# Fitting a minibinder to a charged, loop-rich surface

How does a small helical protein grip a surface that water already suits well? This site on a DUF371 domain-containing protein from the TACK group consists mostly of loops, with arginines and aspartates lying among a few aromatic and nonpolar side chains. A binder must compensate for the water it displaces from those charges.

Target sequence: MERILAYGHPNIRARHRTTMQLTKDEEISIRADCIIGVRADKSVCDLSEALKRHLLEGGGIEIEVIVGELSFAFRAEGHPELKLTNPKDLVIRKSSYIDDRTLAIRATASSAELPREMVRALRNPETELSLLISF

Starting binder: GKKLAKLYRLARELAEVVGDPREYYAAIRQYNNNKEYLSIDESIDDLEEFVREARKKKAAANQ

The predicted pose of the binder on its target:
Amino acid sequence: MERILAYGHPNIRARHRTTMQLTKDEEISIRADCIIGVRADKSVCDLSEALKRHLLEGGGIEIEVIVGELSFAFRAEGHPELKLTNPKDLVIRKSSYIDDRTLAIRATASSAELPREMVRALRNPETELSLLISF
Amino acid sequence: GKKLAKLYRLARELAEVVGDPREYYAAIRQYNNNKEYLSIDESIDDLEEFVREARKKKAAANQ
């Protein structure tokens, strides 16, 4: 199991229909519909070697977003063409598009599907978000 | 450009399949809002997925 820690931000809206993203950046604009957490402690390049190997074999993963007592779980899959090299971001996508930020594709949920109570909590910069990846 | 024209075409197709012209404007708004964070290729891929899903829903409703 891999854990990524991130934080809320006043501009988090989580309204993108096909993606969910974390970033190491501390600032985001109100236009960032896909970002659900900032100041992430890991990007795709920082994932453990065991998880990277599993993803590059096309393995399935379960993803859980935890904010306080709230949780939301969904699935996605890796792909042999993943790069896992971006030093700043990670993106989970419903589509099969791959770039250097892509962690997983064919996801069963996007940022727009997070519970709105969770999204409201994430607008507070002190709120912690844990992204748990089971494989 | 060619990619922008494709994006507008896909947005129109989505609105036609769904039967709601507001889908066109929502798709364009999402593209314009996210240009700093998502590439045009990502946005095209997003719309292709939405059109596929909308067509699947329409086909299922006809069975």

All structures and outcomes here come from computation, with no affinity measured. Each candidate changes the running best binder, initially the starting design.

## 1. Ala26→Arg/Gln30→Met

Is Ala26→Arg/Gln30→Met likely to improve, impair or maintain binding? It is predicted to maintain it, so the starting design stays. Met30 keeps glutamine's contact with target His16 and adds target Arg17, while Arg26 finds no lasting partner where alanine grazed that arginine.

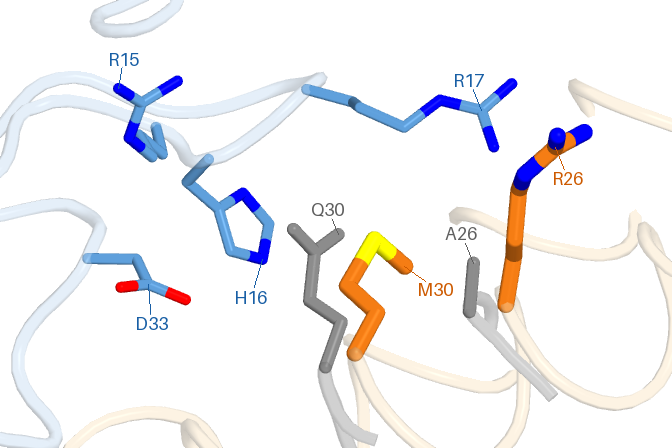
Ala26→Arg/Gln30→Met, with old side chains gray, new ones orange, and target residues including His16 and Arg17 blue. Dashes in these pictures mark polar contacts in a single prediction; only those that persist from model to model count as bonds in the text.

## 2. Leu14→Arg/Asn34→Arg

Does Leu14→Arg/Asn34→Arg impair binding? Yes, predicted binding suffers. Leu14 only brushes target Arg17, whereas Asn34 hydrogen-bonds to target Asp33. With both replaced, the binder cannot be placed reliably, and neither change can be blamed alone.

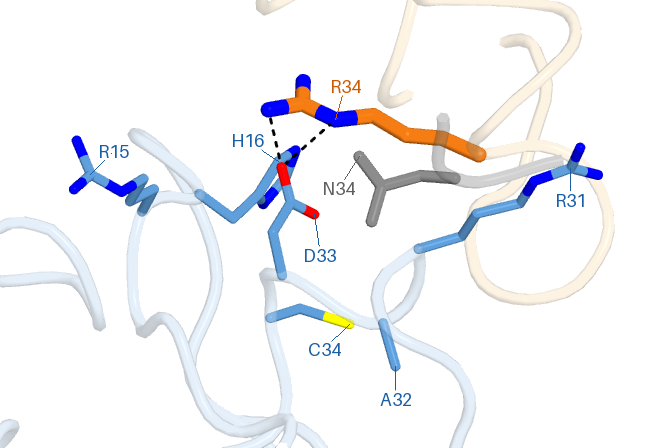
Asn34→Arg near target His16 and Asp33.

## 3. Gln30→Ser

Should you expect Gln30→Ser to boost binding? No, expect little difference. Serine nearly loses glutamine's contact with target His16. Elsewhere, binder Glu23 loses its salt bridge to target Arg17 while binder Ser39 gains a hydrogen bond to target Tyr97, perhaps compensating.

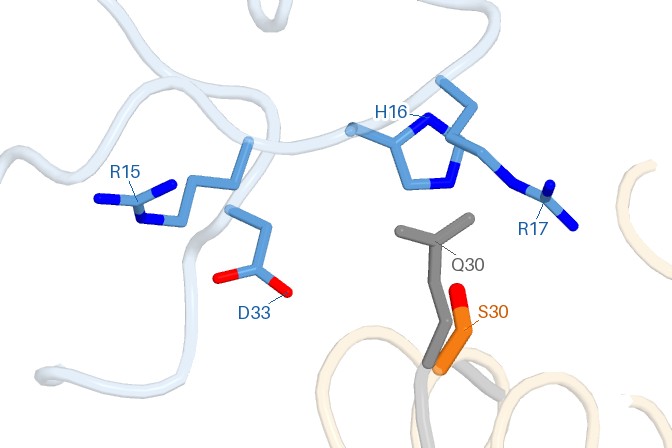
Gln30→Ser near target His16 and Arg17.

## 4. Asn34→Lys/Glu42→Arg

Does Asn34→Lys/Glu42→Arg tend to improve or spoil binding? It is predicted to spoil it, leaving no dependable placement. Asn34's bonds to target Asp33 and Glu42's salt bridges to target Arg93 and Arg101 are both at stake. Repulsion between arginines may contribute.

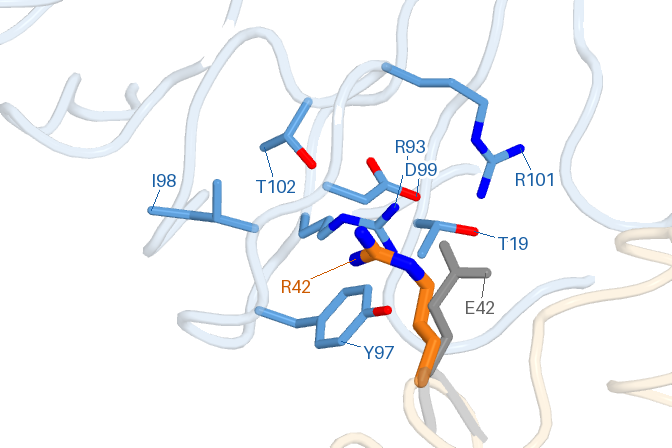
Glu42→Arg, overlaid on the earlier pose, near target Arg93 and Arg101.

## 5. Gln30→Glu/Glu42→Phe

Is Gln30→Glu/Glu42→Phe stronger or weaker than the running best? Weaker, by prediction, and its position is uncertain. Glu30 adds charge where glutamine meets target His16, and phenylalanine cannot replace Glu42's salt bridges. Either could matter.

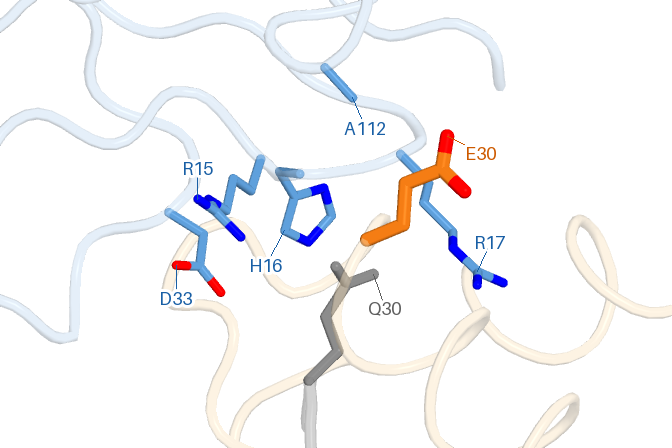
Gln30→Glu, overlaid on the earlier pose, near target His16 and Arg17.

## 6. Gln30→Glu/Glu42→Tyr

Will Gln30→Glu/Glu42→Tyr improve, impair or maintain binding? Impairment is predicted, again without a trustworthy arrangement. Tyrosine offers a hydroxyl but no negative charge for the target's arginines, though the accompanying change clouds that explanation.

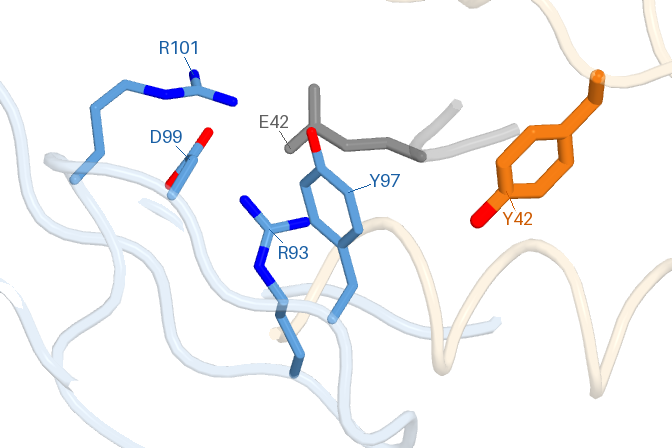
Glu42→Tyr, overlaid on the earlier pose, near target Arg93 and Arg101.

## 7. Asp45→Ala

Does Asp45→Ala impair binding? No, predicted binding improves greatly, making this the running best. Both side chains rest against target Tyr97, but a methyl group probably does so more cheaply than a carboxylate that must shed water. The gain comes despite binder Asn33 losing its hydrogen bond to target Arg31.

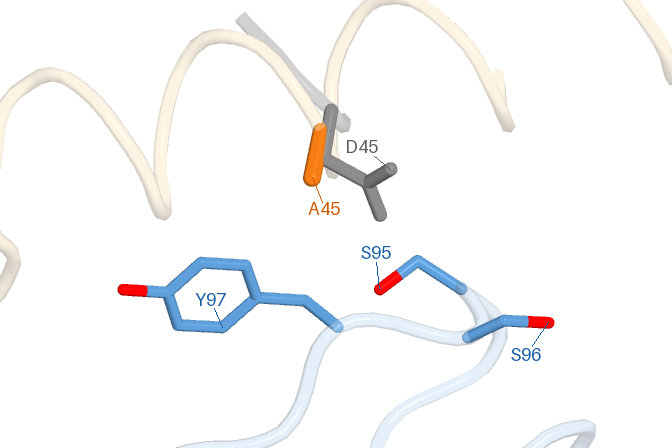
Asp45→Ala beside target Tyr97.

## 8. Asn34→His

Should you expect a boost from Asn34→His? No, expect a steep decline. Asparagine hydrogen-bonds to both the backbone and side chain of target Asp33, whereas histidine yields no convincing complex. Its ring may be too bulky here.

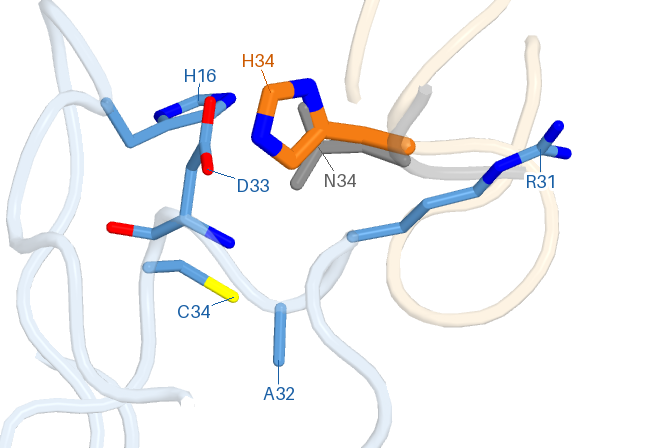
Asn34→His near target His16 and Asp33.

## 9. Asn34→Asp

Does Asn34→Asp tend to help or spoil binding? Neither, in the prediction, so Asn34 stays. Aspartate trades the bonds to target Asp33, now a nearby like charge, for one to target His16. Binder Asn33 gains bonds to target Arg31 and Asp33, possibly offsetting packing lost by binder Gln30 and Leu38.

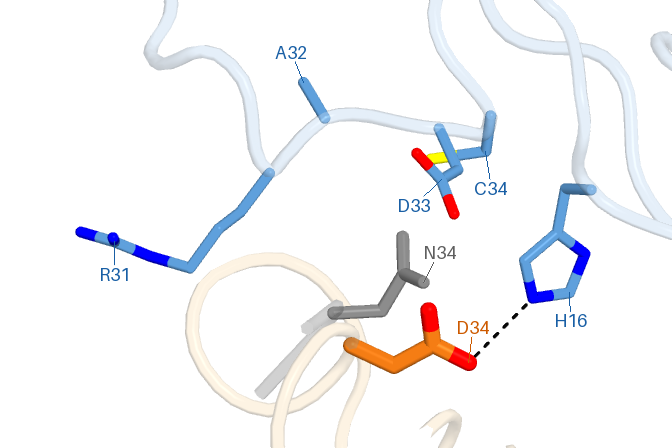
Asn34→Asp near target His16 and Asp33.

## 10. Leu38→Gln/Glu49→Tyr

Does Leu38→Gln/Glu49→Tyr make a stronger or weaker binder? A stronger one is predicted, and both changes carry forward. Gln38 gives up leucine's contact with target Cys34 but stays against target His16 and adds a hydrogen bond to it. Tyr49 retains contacts with target Lys94 and Ser95 and adds Thr18. Together these may outweigh binder Asn34's lost bond to the target Asp33 backbone.

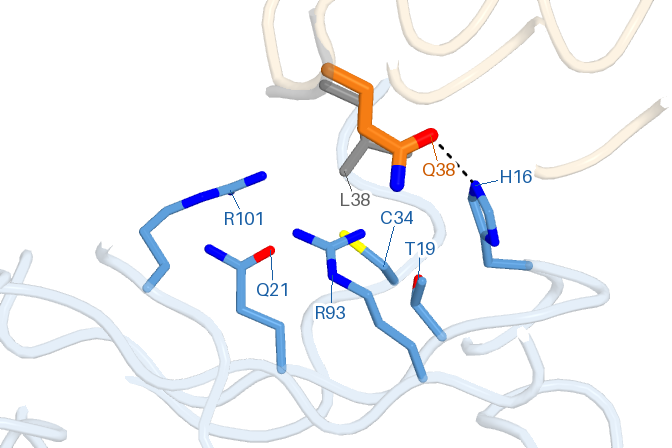
Leu38→Gln near target His16 and Cys34.

## 11. Glu23→Leu/Asn33→Thr

Would you estimate that Glu23→Leu/Asn33→Thr improves, impairs or maintains binding? It impairs modelled binding. Leucine forfeits the salt bridge to target Arg17, a plausible but unisolated cause. Threonine, like asparagine, only skims target Arg31, and binder Asn34 loses its packing against target Asp33.

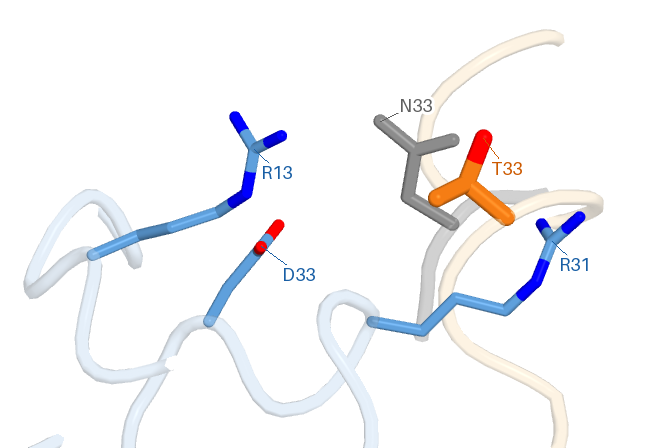
Asn33→Thr near target Arg31 and Asp33.

## 12. Phe50→Leu

Does Phe50→Leu harm binding? No, predicted binding improves, and this becomes the running best. Leucine covers target Arg17 and Thr18 as phenylalanine does, perhaps fitting more comfortably. Binder Asn34 regains its bond to the target Asp33 backbone, while binder Glu36 loses one to target Ser29.

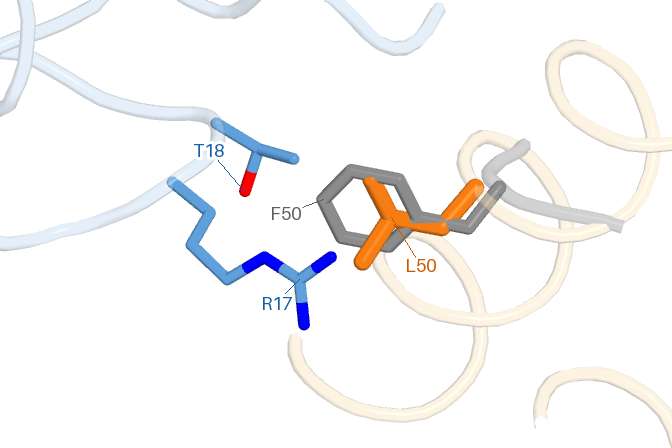
Phe50→Leu beside target Arg17 and Thr18.

## 13. Glu42→Val

Should Glu42→Val boost binding? No, expect a large decline, with no reliable docking. Glutamate lies against target Tyr97 and pairs with target Arg93 and Arg101. This lone change suggests those salt bridges matter, despite the like charge of nearby target Asp99.

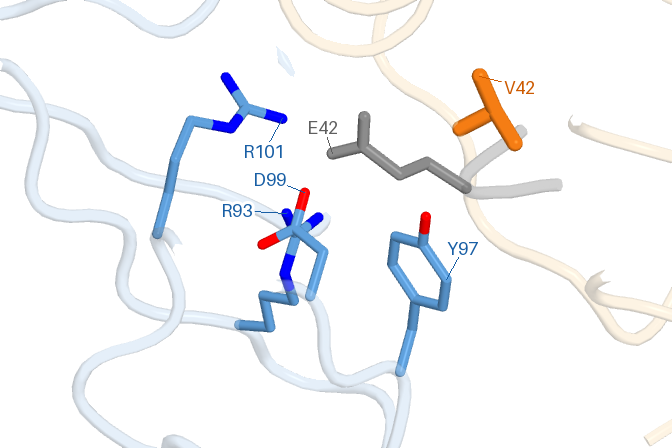
Glu42→Val among target Arg93, Tyr97, Asp99 and Arg101.

## 14. Tyr37→Trp

Does Tyr37→Trp tend to improve or spoil binding? It spoils predicted binding. Tyrosine hydrogen-bonds to target Ser29, nestles against target Ala32 and Ile35, and bonds through its backbone to target Arg101. Tryptophan keeps only the Ala32 contact, probably because it is larger and lacks the hydroxyl.

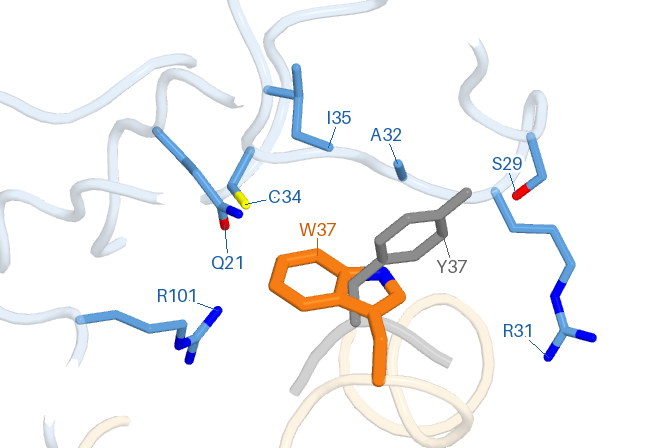
Tyr37→Trp among target Ser29, Ala32, Ile35 and Arg101.

## 15. Glu36→Asp

Is Glu36→Asp stronger or weaker than the running best? Neither, it is predicted to be about on par. Glutamate hardly reaches target Ser29, so little is lost when the shorter aspartate makes no consistent contact.

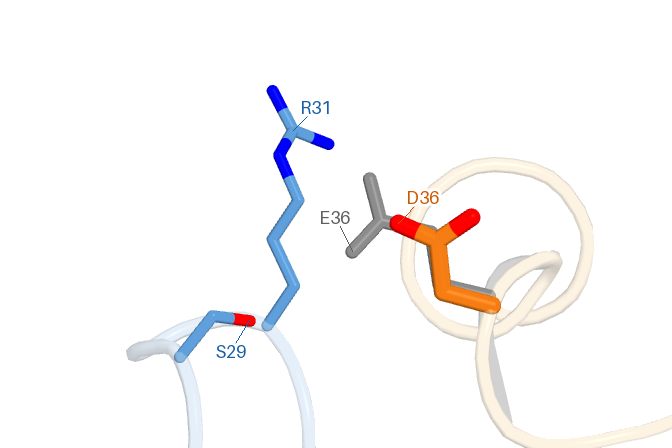
Glu36→Asp near target Ser29 and Arg31.

## 16. Ala26→Gly

Is Ala26→Gly likely to improve, impair or maintain binding? Computed binding holds about level. Removing the methyl group costs only a glancing contact with target Arg17, and Ala26 stays.

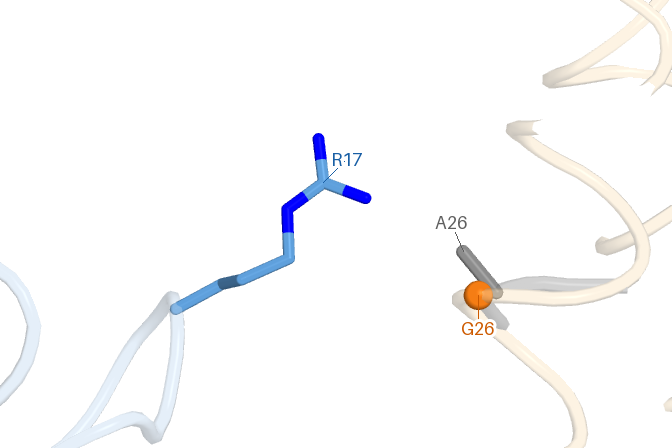
Ala26→Gly near target Arg17.

## 17. Gln30→Arg

Does Gln30→Arg impair binding? No, predicted binding is left essentially intact. In the running best, Gln30 touches target His16 and Arg17 and bonds to the latter's backbone. Arginine instead puts like charge near Arg17, and binder Asn34 loses a hydrogen bond. The contacts do not explain this tolerance.

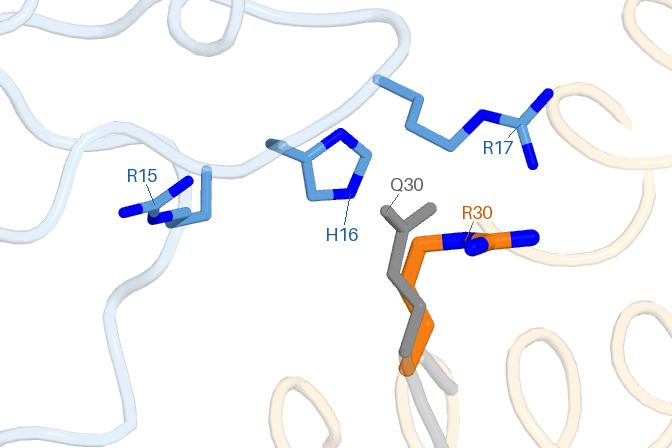
Gln30→Arg near target Arg15, His16 and Arg17.

## 18. Tyr49→Glu

Should you expect Tyr49→Glu to boost binding? No, expect about the same, so Tyr49 stays. Glutamate also meets target Thr18, Lys94 and Ser95, while binder Asp46 gains a hydrogen bond to target His16 and binder Glu53 a salt bridge to target Lys94. This reversal hints that Gln38 drives candidate 10's gain, although Leu50 is now present too.

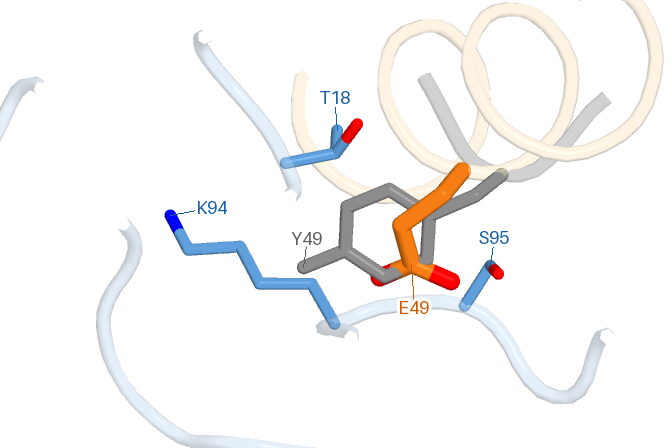
Tyr49→Glu near target Thr18, Lys94 and Ser95.

## 19. Tyr49→Ser

Does Tyr49→Ser tend to help or hurt binding? It is predicted to hurt. Serine keeps contact with target Ser95 but misses Thr18 and Lys94. Since tyrosine and glutamate both serve, reach seems more important than aromaticity.

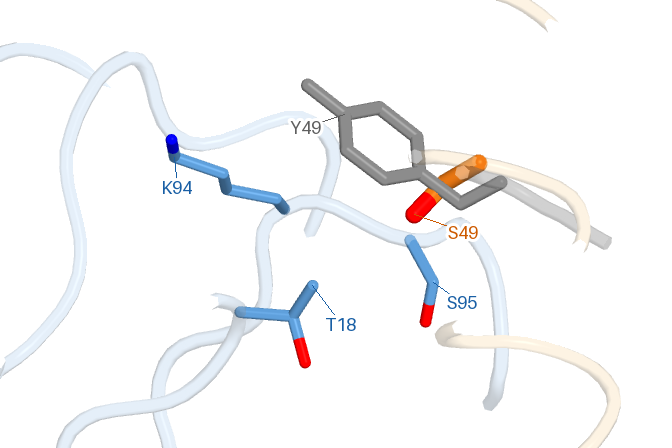
Tyr49→Ser near target Thr18, Lys94 and Ser95.

## What this target wants

Candidate 12 is the overall best, carrying Leu38→Gln/Asp45→Ala/Glu49→Tyr/Phe50→Leu. It is predicted to bind far better than the start, with a confidently modelled interface.

Its sequence: GKKLAKLYRLARELAEVVGDPREYYAAIRQYNNNKEYQSIDESIADLEYLVREARKKKAAANQ

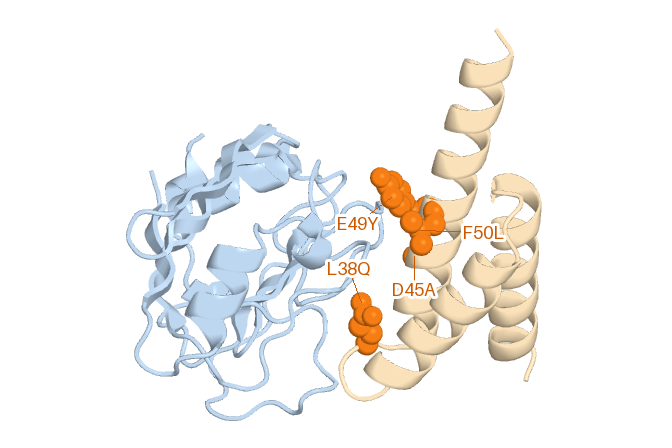
The whole complex, with the target pale blue, the binder pale orange and side chains that differ from the start as orange spheres.

The predictions favor three binder anchors: glutamate at 42 for target Arg93 and Arg101, tyrosine at 37 for the target loop around Ser29 and Ala32, and a compact polar residue, asparagine or aspartate, at 34. Glutamate at 23, facing target Arg17, also seems worth keeping.

Around these, they favor alanine at 45 against target Tyr97, leucine at 50 against target Arg17 and Thr18, probably glutamine at 38 for target His16, and a side chain at 49 long enough to reach target Lys94. Binder Asp41 and Asp46 contact target Tyr97 and Thr18 respectively but are untested, while binder positions 26, 30 and 36 tolerate some variation.

On the binder, the predictions argue against removing the acid at 42, adding bulk at 34, placing tryptophan at 37, restoring aspartate at 45, or shortening 49 to serine.